# Point mutations in a minibinder against a DUF1694 domain-containing protein

The target is a DUF1694 domain-containing protein from Bacillaceae.

Target sequence: MANVNEDIKRVLDAGIHGTPELKPAEKALYLSTFRERVFVALTKRQVAQQAVYKEVKQELKGIRNGILFLNGDLPYSMLSKYIKEASKVSLSFEIVNDKETDTPLGLVLASKQDAVEREEIFVHDDFFQLD

Starting minibinder sequence: SIENIRGALKNLIKLFYTVKPEDFREAKPDLLEMIDELLEDIDEEIEEAKEEGEPEEDIQELKDLKEGAEALKAKVEATPVQ

The predicted pose of the binder on its target:
């Protein structure tokens, strides 16, 4: 029973979802979610700016079934303004404190389940640094 | 929905137990405000569930979540800032 279930899972992961090795890296990069679900993402340096990014505020106005993922490596003082914005529209948030989270991203606003397939999810300004 | 309430409570519990001690002075009033908002949302959901004739077991789960949020609030209130 256990061995048959493992074999089925390996075949499905390899055959249906392309390269299985990329899914753990994708979840690490996008703070526990998948690129296809992302509405907008900010780097840690962008989150560190004083002002809430307008691109995040705009998306928050239109989202019905979303979640705000926040990088727990950042101090609360940088996260609190985004937590408060999510709370204003009753949007759930999650602080990702996985010690294996190796990502330049500080914030990911995503659908909980649906693929939204945004072509552009980043804000390209002077603070956009992926390294 | 009840899933959103459940998730919001889990997120607030996680925030309380993971915020660094040096950040707690700033985080404490924010936590209390967010818990109060969650309590209001739970009360609204309970009233809506009663009006729509939802199963009593679903209403009871909302009441249990309310007790959990109240317990979290009490624990946050009792925790001193350093």
């Amino acid at each position: 029973m256990a061995n048959v279930n493992e074999d089925i899972k390996r075949v499905l992961d390899a055959g249906i979802h392309g390269t299985p090795e990329l899914k753990p890296a994708e979840k690490a990069l996008y703070l526990s979610t998948f690129r296809e679900r992302v509405f907008v993402a900010l780097t840690k340096r962008q989150v560190a700016q004083q002002a809430v990014y307008k691109e995040v505020k705009q998306e928050l106005k239109g989202i019905r079934n979303g979640i705000l993922f926040l990088n727990g490596d950042l101090p609360y003082s940088m996260l609190s303004k985004y937590i408060k914005e999510a709370s204003k529209v009753s949007l759930s948030f999650e602080i990702v404190n996985d010690k294996e989270t190796d990502t330049p991203l500080g914030l990911v606003l995503a659908s909980k389940q649906d693929a939204v397939e945004r072509e552009e999810i980043f804000v390209h300004d002077d603070f956009f640094q992926l390294d | 929905s009840i899933e959103n309430i459940r998730g919001a409570l889990k997120n607030l519990i996680k925030l309380f137990y993971t915020v660094k001690p040096e950040d707690f002075r700033e985080a404490k009033p924010d936590l209390l405000e967010m818990i109060d908002e969650l309590l209001e949302d739970i009360d609204e959901e309970i009233e809506e569930a009663k009006e729509e004739g939802e199963p009593e077991e679903d209403i009871q789960e909302l009441k249990d979540l309310k007790e959990g949020a109240e317990a979290l609030k009490a624990k946050v209130e009792a925790t001193p800032v350093q």

Every structure and binding outcome described here comes from computational prediction, and none has been measured.

## L15W

The first mutation puts tryptophan in place of L15, a leucine on the binder's helix 1 that rests against the target's Y76 and I95. Predicted binding is weaker, so the starting sequence remains the working design. The mutant cannot be placed reliably on the target, which leaves no new contacts to inspect. The indole may simply need more room than this spot offers.

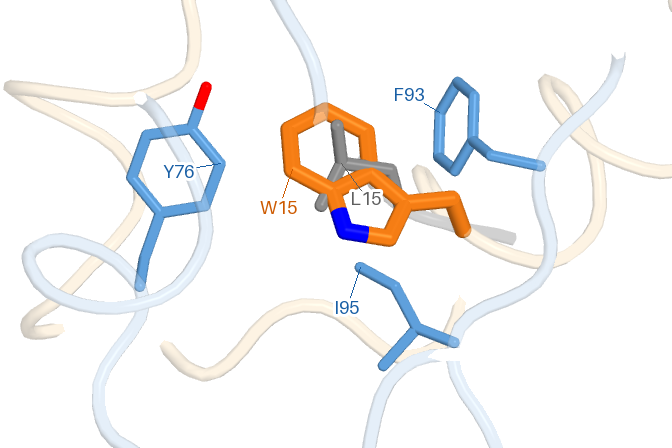
L15W beside target Y76, F93 and I95, with the old side chain in gray, the new one in orange and the target's residues in blue. Each close-up shows one of several predicted models, with close polar atoms joined by dashes; only those that persist from model to model count as bonds in the text.

## E26V

On helix 2, the binder's E26 lies against target Y76 and S77, and here it becomes valine. Predicted binding is essentially unchanged, and the glutamate stays. V26 still touches Y76 but no longer reaches S77, and binder L15 loses its contact with target I95. Neither the charge nor the length of the glutamate seems essential.

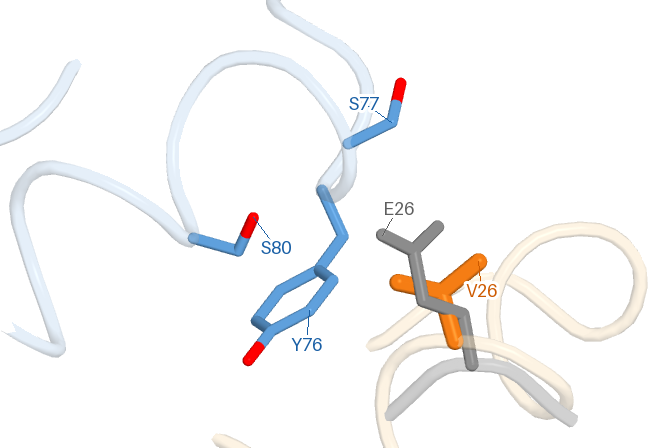
E26V with target Y76, S77 and S80.

## A27I

The next residue along helix 2, A27, also touches target Y76. Replacing it with isoleucine is predicted to destabilize the complex severely, and the mutation is dropped. No dependable bound arrangement emerges. Isoleucine branches right next to the backbone, so it plausibly crowds a tyrosine that previously had only a methyl group to accommodate.

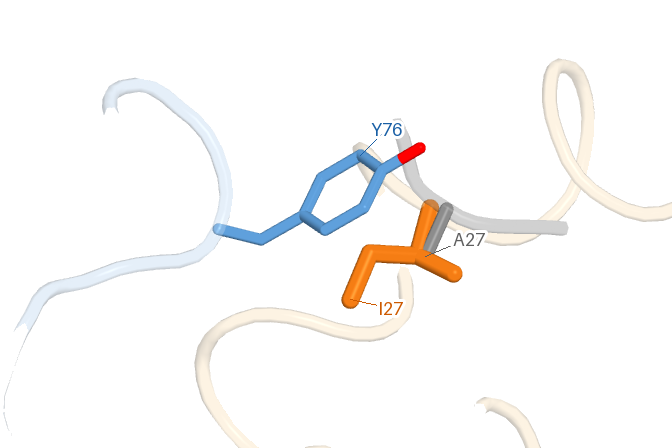
A27I next to target Y76.

## A27K

This mutant trades the same alanine, and its contact with target Y76, for a long, flexible, positively charged lysine. Predicted binding is far weaker, so A27 is kept. Again the binder's position is too uncertain to read contacts from. Flexibility apparently does not make up for added size, and confining a charge against the ring could carry a further cost.

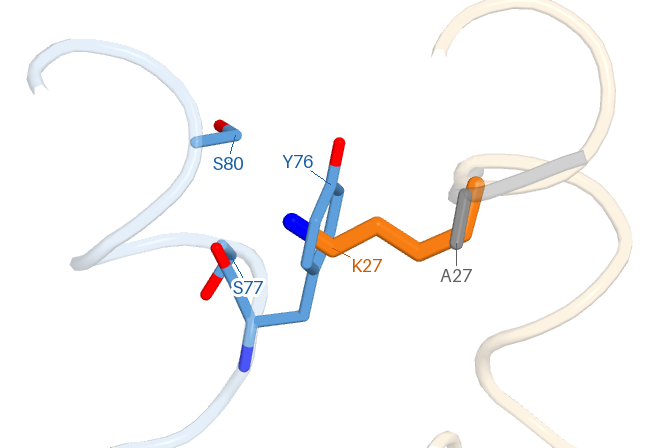
A27K, laid onto the working design's pose, with target Y76, S77 and S80.

## N4R

Near the start of helix 1, the binder's N4 hydrogen-bonds to target K112. An arginine here is predicted to stabilize the complex, and this mutant becomes the working design.

R4 lies against target S90 instead of bonding to K112. Elsewhere, binder L15 picks up target I83 and binder K20 bonds to the backbone of target G72, while binder N11 loses its bond to the backbone of target F93. The longer side chain may reach the S90 loop more easily, although the benefit could also come from these wider adjustments.

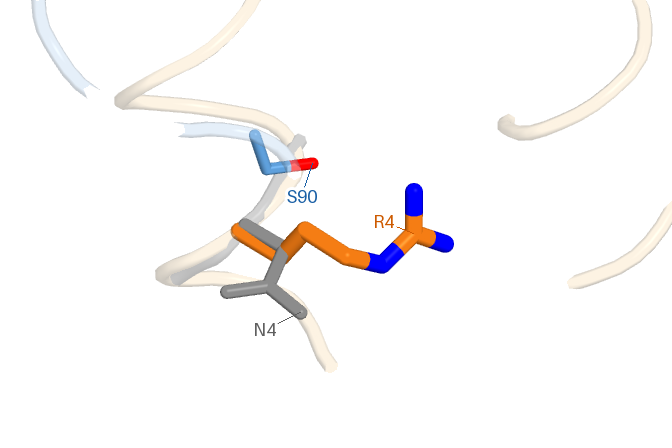
N4R with target S90, the previous binder laid onto the new pose.

## D23L

D23, on binder helix 2, both touches target Y76 and hydrogen-bonds to its backbone. With leucine in its place, predicted binding falls sharply, and the aspartate is retained. The modelling gives no trustworthy placement for the mutant. Leucine has a roughly similar shape but no polar side-chain atoms, so it may leave a stretch of target backbone covered and without a partner.

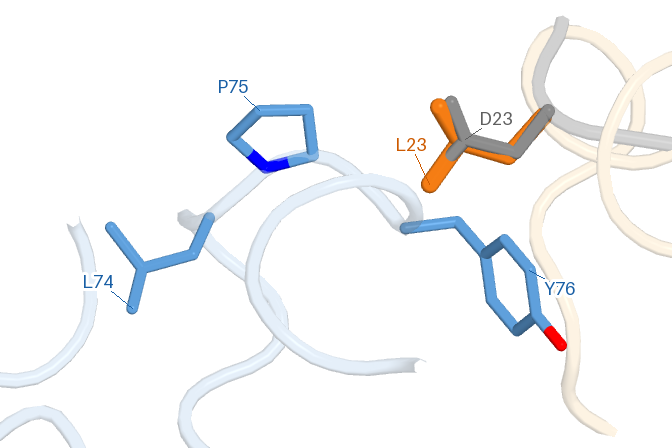
D23L, superimposed on the working design's pose, with target L74, P75 and Y76.

## A27L

Leucine now replaces binder A27, the alanine against target Y76, in the design carrying R4. The result is weaker predicted binding, and the working design is unchanged.

L27 does touch Y76, but the contacts of helix 1 rearrange. Binder N11 and K14 bond to the target backbone at F93 and I95, respectively, and binder L15 moves from target I83 to Y76. Binder R4 leaves target S90, and binder K20 lets go of target G72. The interface seems to fit the leucine in only by settling less favorably elsewhere.

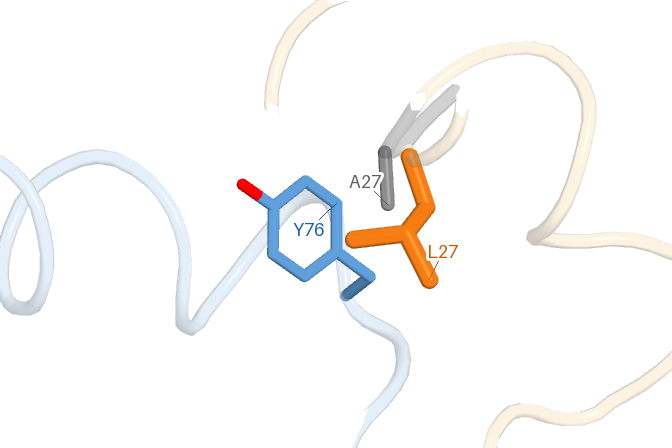
A27L and target Y76.

## A27Y

A tyrosine at binder position 27 sets an aromatic ring where the alanine's methyl meets target Y76. This is predicted to destabilize the complex greatly, and alanine stays. The mutant has no convincing docked position. Two tyrosines can stack in principle, but the helix probably passes too close to Y76 to admit another ring.

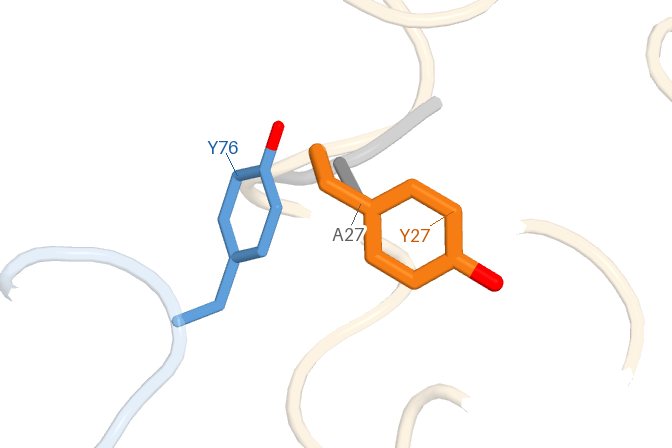
A27Y alongside target Y76.

## N11S

In the working design, N11 on helix 1 touches target F93 and hydrogen-bonds to the backbone of target L91. Shortening it to serine makes predicted binding much stronger, and S11 is carried forward with R4.

The serine keeps the F93 contact and bonds to that residue's backbone. Neighboring binder residues engage too: R4 bonds to the backbone of target V89, the G7 backbone bonds to target S92, and A8 meets target S90. In exchange, binder L15 leaves target I83, and binder K20 and D23 lose their bonds to the target backbone. A small polar side chain probably lets helix 1 lie closer to the target's loop and strand while still satisfying a backbone group.

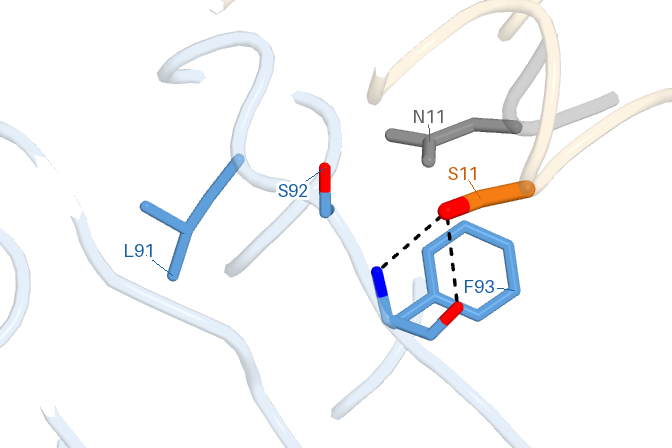
N11S with target L91, S92 and F93.

## M34F

M34 on binder helix 2 sits against I83 and S87 of the target's helix, and this mutant makes it phenylalanine. The predicted stability of the complex hardly moves, so methionine remains. F34 touches the same residues as well as target K84, while binder D30 stops packing against that lysine. The gain and loss may cancel, and either hydrophobic side chain appears to suit the site.

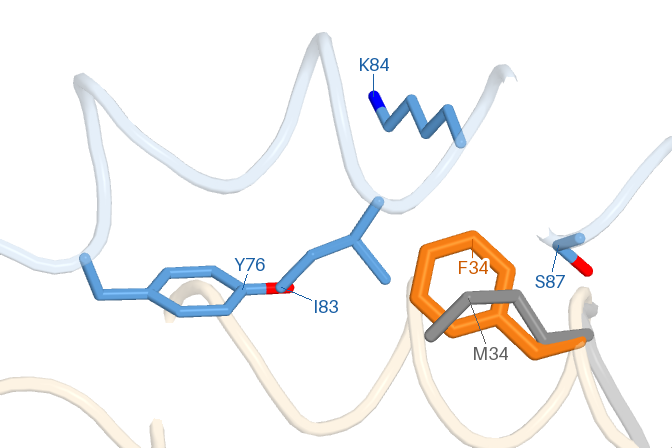
M34F among target Y76, I83, K84 and S87.

## L12E

Glutamate replaces L12, a helix 1 leucine in contact with target F93. Predicted binding comes out about the same, and the mutation is not adopted.

E12 only grazes F93, and the binder shifts on the target. Its R4, G7 and A8 lose contacts with the target loop spanning V89 to S92. Further along, binder K14 meets target E94, the backbone of binder T18 bonds to target N97, and binder V19 reaches target Y76. These contacts may compensate, so the even outcome need not mean that L12 contributes nothing.

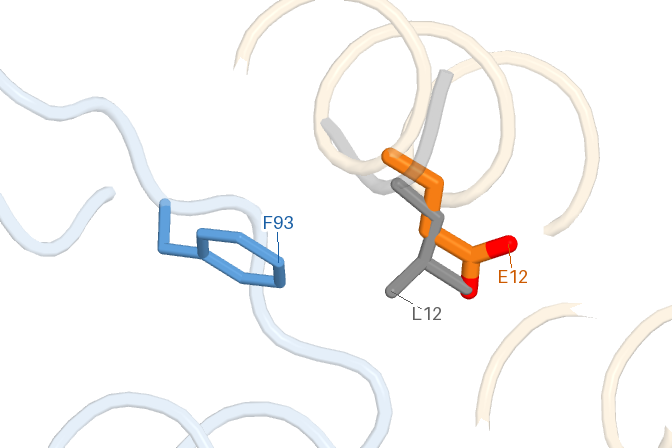
L12E near target F93.

## E37W

The binder's E37, on helix 2, hydrogen-bonds to target S87 and is changed here to tryptophan. Predicted binding is stronger, and W37 joins R4 and S11 in the working design. The indole lies across target K84, S87 and K88. Although lysines end in a charge, their stems are hydrocarbon, and covering those stems with a broad ring is likely worth more than the lost hydrogen bond.

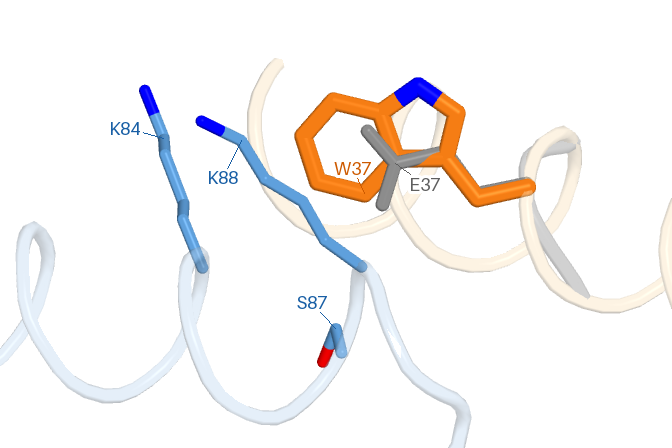
E37W with target K84, S87 and K88, the previous binder laid onto the new pose.

## E3D

E3, at the beginning of binder helix 1, only brushes target K112. Aspartate keeps the charge on a shorter side chain and makes no appreciable difference to predicted binding, so E3 stays. D3 is just as marginal a neighbor of K112, as one might expect at the rim of an interface.

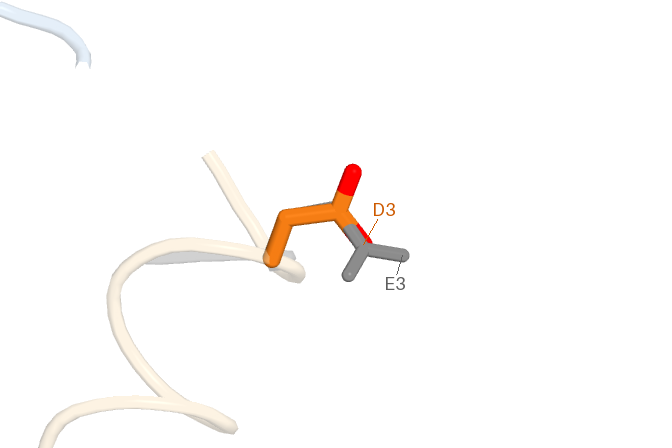
E3D, with no target residue near enough to be drawn.

## K10G

This mutation removes the side chain of K10, a helix 1 residue with no lasting contact with the target. The complex is predicted to be about as stable as before, and the lysine is kept. G10 makes no consistent contact either. Glycine generally costs a helix some stability, but no such penalty is evident in this comparison.

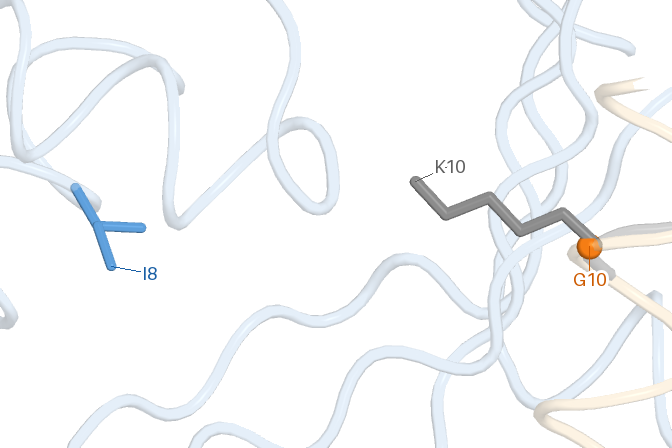
K10G with target I8.

## A27E

Binder A27, still resting on target Y76, becomes glutamate. Much weaker predicted binding follows, and the mutant is set aside. E27 touches Y76, but binder E26 loses target Y76 and S77, and binder D30 loses its hydrogen bond to Y76. The larger, charged side chain seems to disrupt the way its neighbors surround the tyrosine. Since hydrophobic, aromatic, basic and acidic replacements all fare worse than alanine, size is the likeliest common cause.

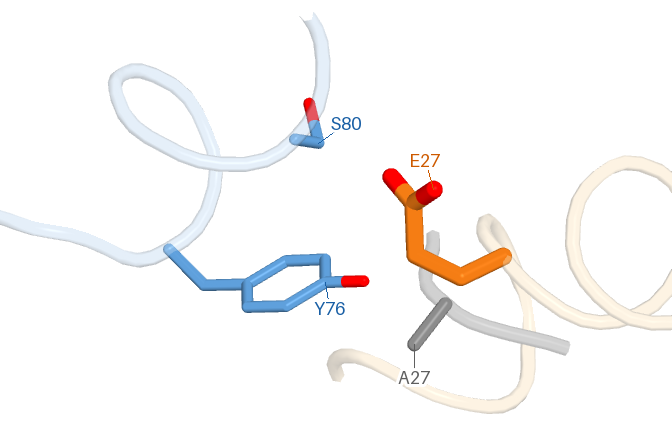
A27E beside target Y76 and S80.

## G7T

G7 on binder helix 1 hydrogen-bonds through its backbone to target S92. Threonine at this position is predicted to destabilize the complex, so glycine remains. T7 bonds to target K112 instead, and S92 finds a partner in binder S11. Those new bonds do not account for the decline, but a branched side chain may hinder the close approach that glycine allows.

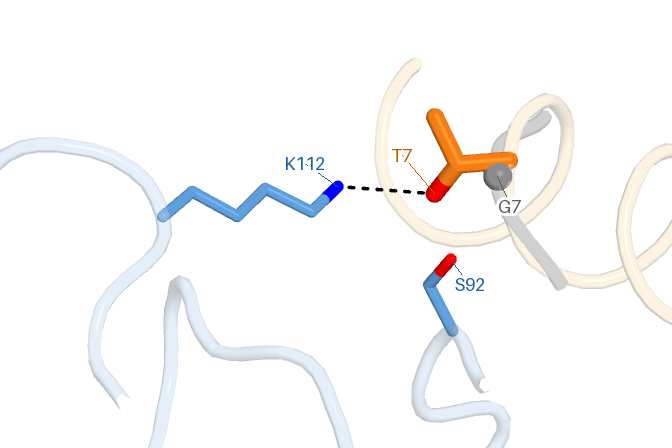
G7T with target S92 and K112.

## S11A

The binder's S11 touches target F93 and bonds to its backbone, and alanine removes just the hydroxyl. Predicted binding weakens, and serine is retained. A11 still touches F93, but the hydrogen bond is gone, as is the one between binder G7 and target S92. Taken with the asparagine comparison, this suggests that position 11 benefits from both small size and a well-placed polar group.

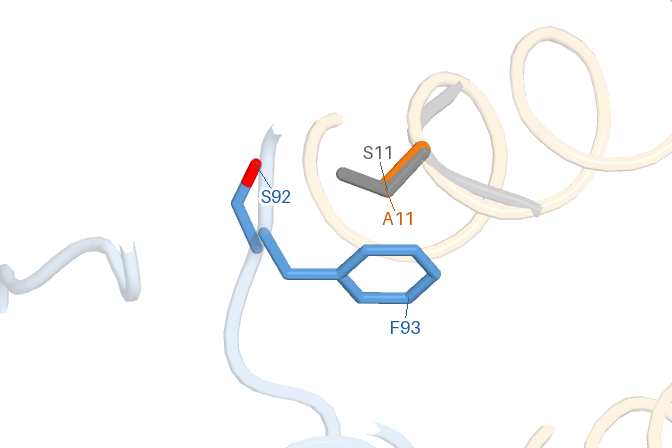
S11A next to target S92 and F93.

## L15Y

In the current working design, L15 on helix 1 rests against target F93. Exchanging it for tyrosine is predicted to destabilize the complex markedly, and leucine stays. Y15 touches target Y76, F93 and I95, a broader footprint that does not itself explain the result. As with tryptophan, a large rigid ring may wedge into a space better suited to leucine.

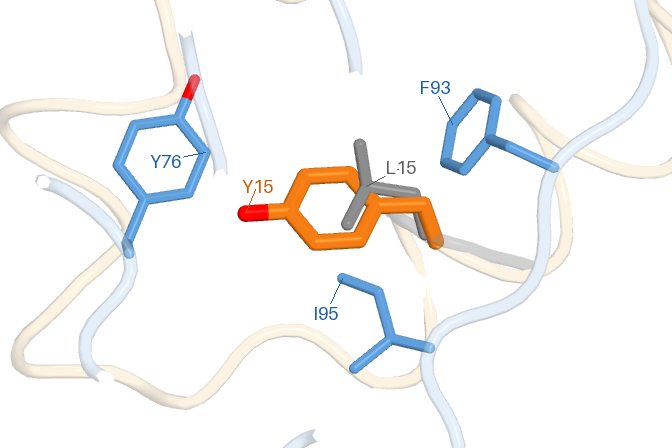
L15Y with target Y76, F93 and I95, the previous binder laid onto the new pose.

## W37N

Asparagine replaces binder W37, the helix 2 tryptophan that spans target K84, S87 and K88. The mutant has weaker predicted binding, so W37 is kept. N37 hydrogen-bonds to S87, as the original glutamate does, and gives up the packing against the lysines. This supports the idea that tryptophan helps through the surface it covers, beyond merely removing a negative charge.

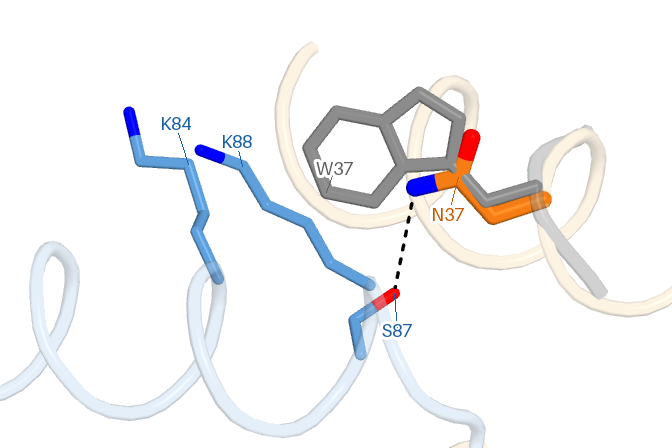
W37N with target K84, S87 and K88.

## The resulting design

The best design overall carries N4R, N11S and E37W. Its predicted binding is far stronger than that of the starting sequence, and its interface is modelled with confidence.

Final sequence: SIERIRGALKSLIKLFYTVKPEDFREAKPDLLEMIDWLLEDIDEEIEEAKEEGEPEEDIQELKDLKEGAEALKAKVEATPVQ

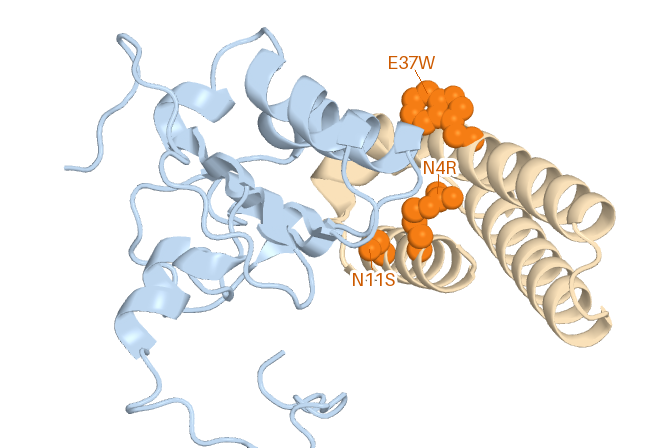
The whole final complex, with the target in pale blue, the binder in pale orange and the side chains that differ from the start as orange spheres.

## What this target wants from a binder

Along helix 1, the predictions favor a close fit to the target's loop and strand from V89 to F93. That means a glycine at binder position 7, whose backbone bonds to target S92, and a serine at 11, which bonds to the target's F93 backbone and outperforms both asparagine and alanine. The binder's long R4 and small A8 meet target S90, while its L12 and L15 lie against F93. Large aromatic rings at 15 are disfavored.

On helix 2, binder D23, E26, A27 and D30 gather around target Y76. The predictions prefer alanine at 27 to every larger residue tried, and strongly prefer aspartate to leucine at 23. Further along, they accept methionine or phenylalanine at 34 and favor a broad tryptophan ring at 37, across target K84, S87 and K88, over glutamate or asparagine. Binder D30 also forms a salt bridge with target K84, and binder D41 hydrogen-bonds to target S90, though neither position is tested by mutation.

The mutations tried at binder positions 3, 10 and 26 leave predicted binding about level, as does L12E, albeit with a shifted pose. The changes to avoid, according to these predictions, are added bulk at 7, 15 and especially 27, loss of the polar groups at 11 and 23, and a small polar residue in place of the ring at 37.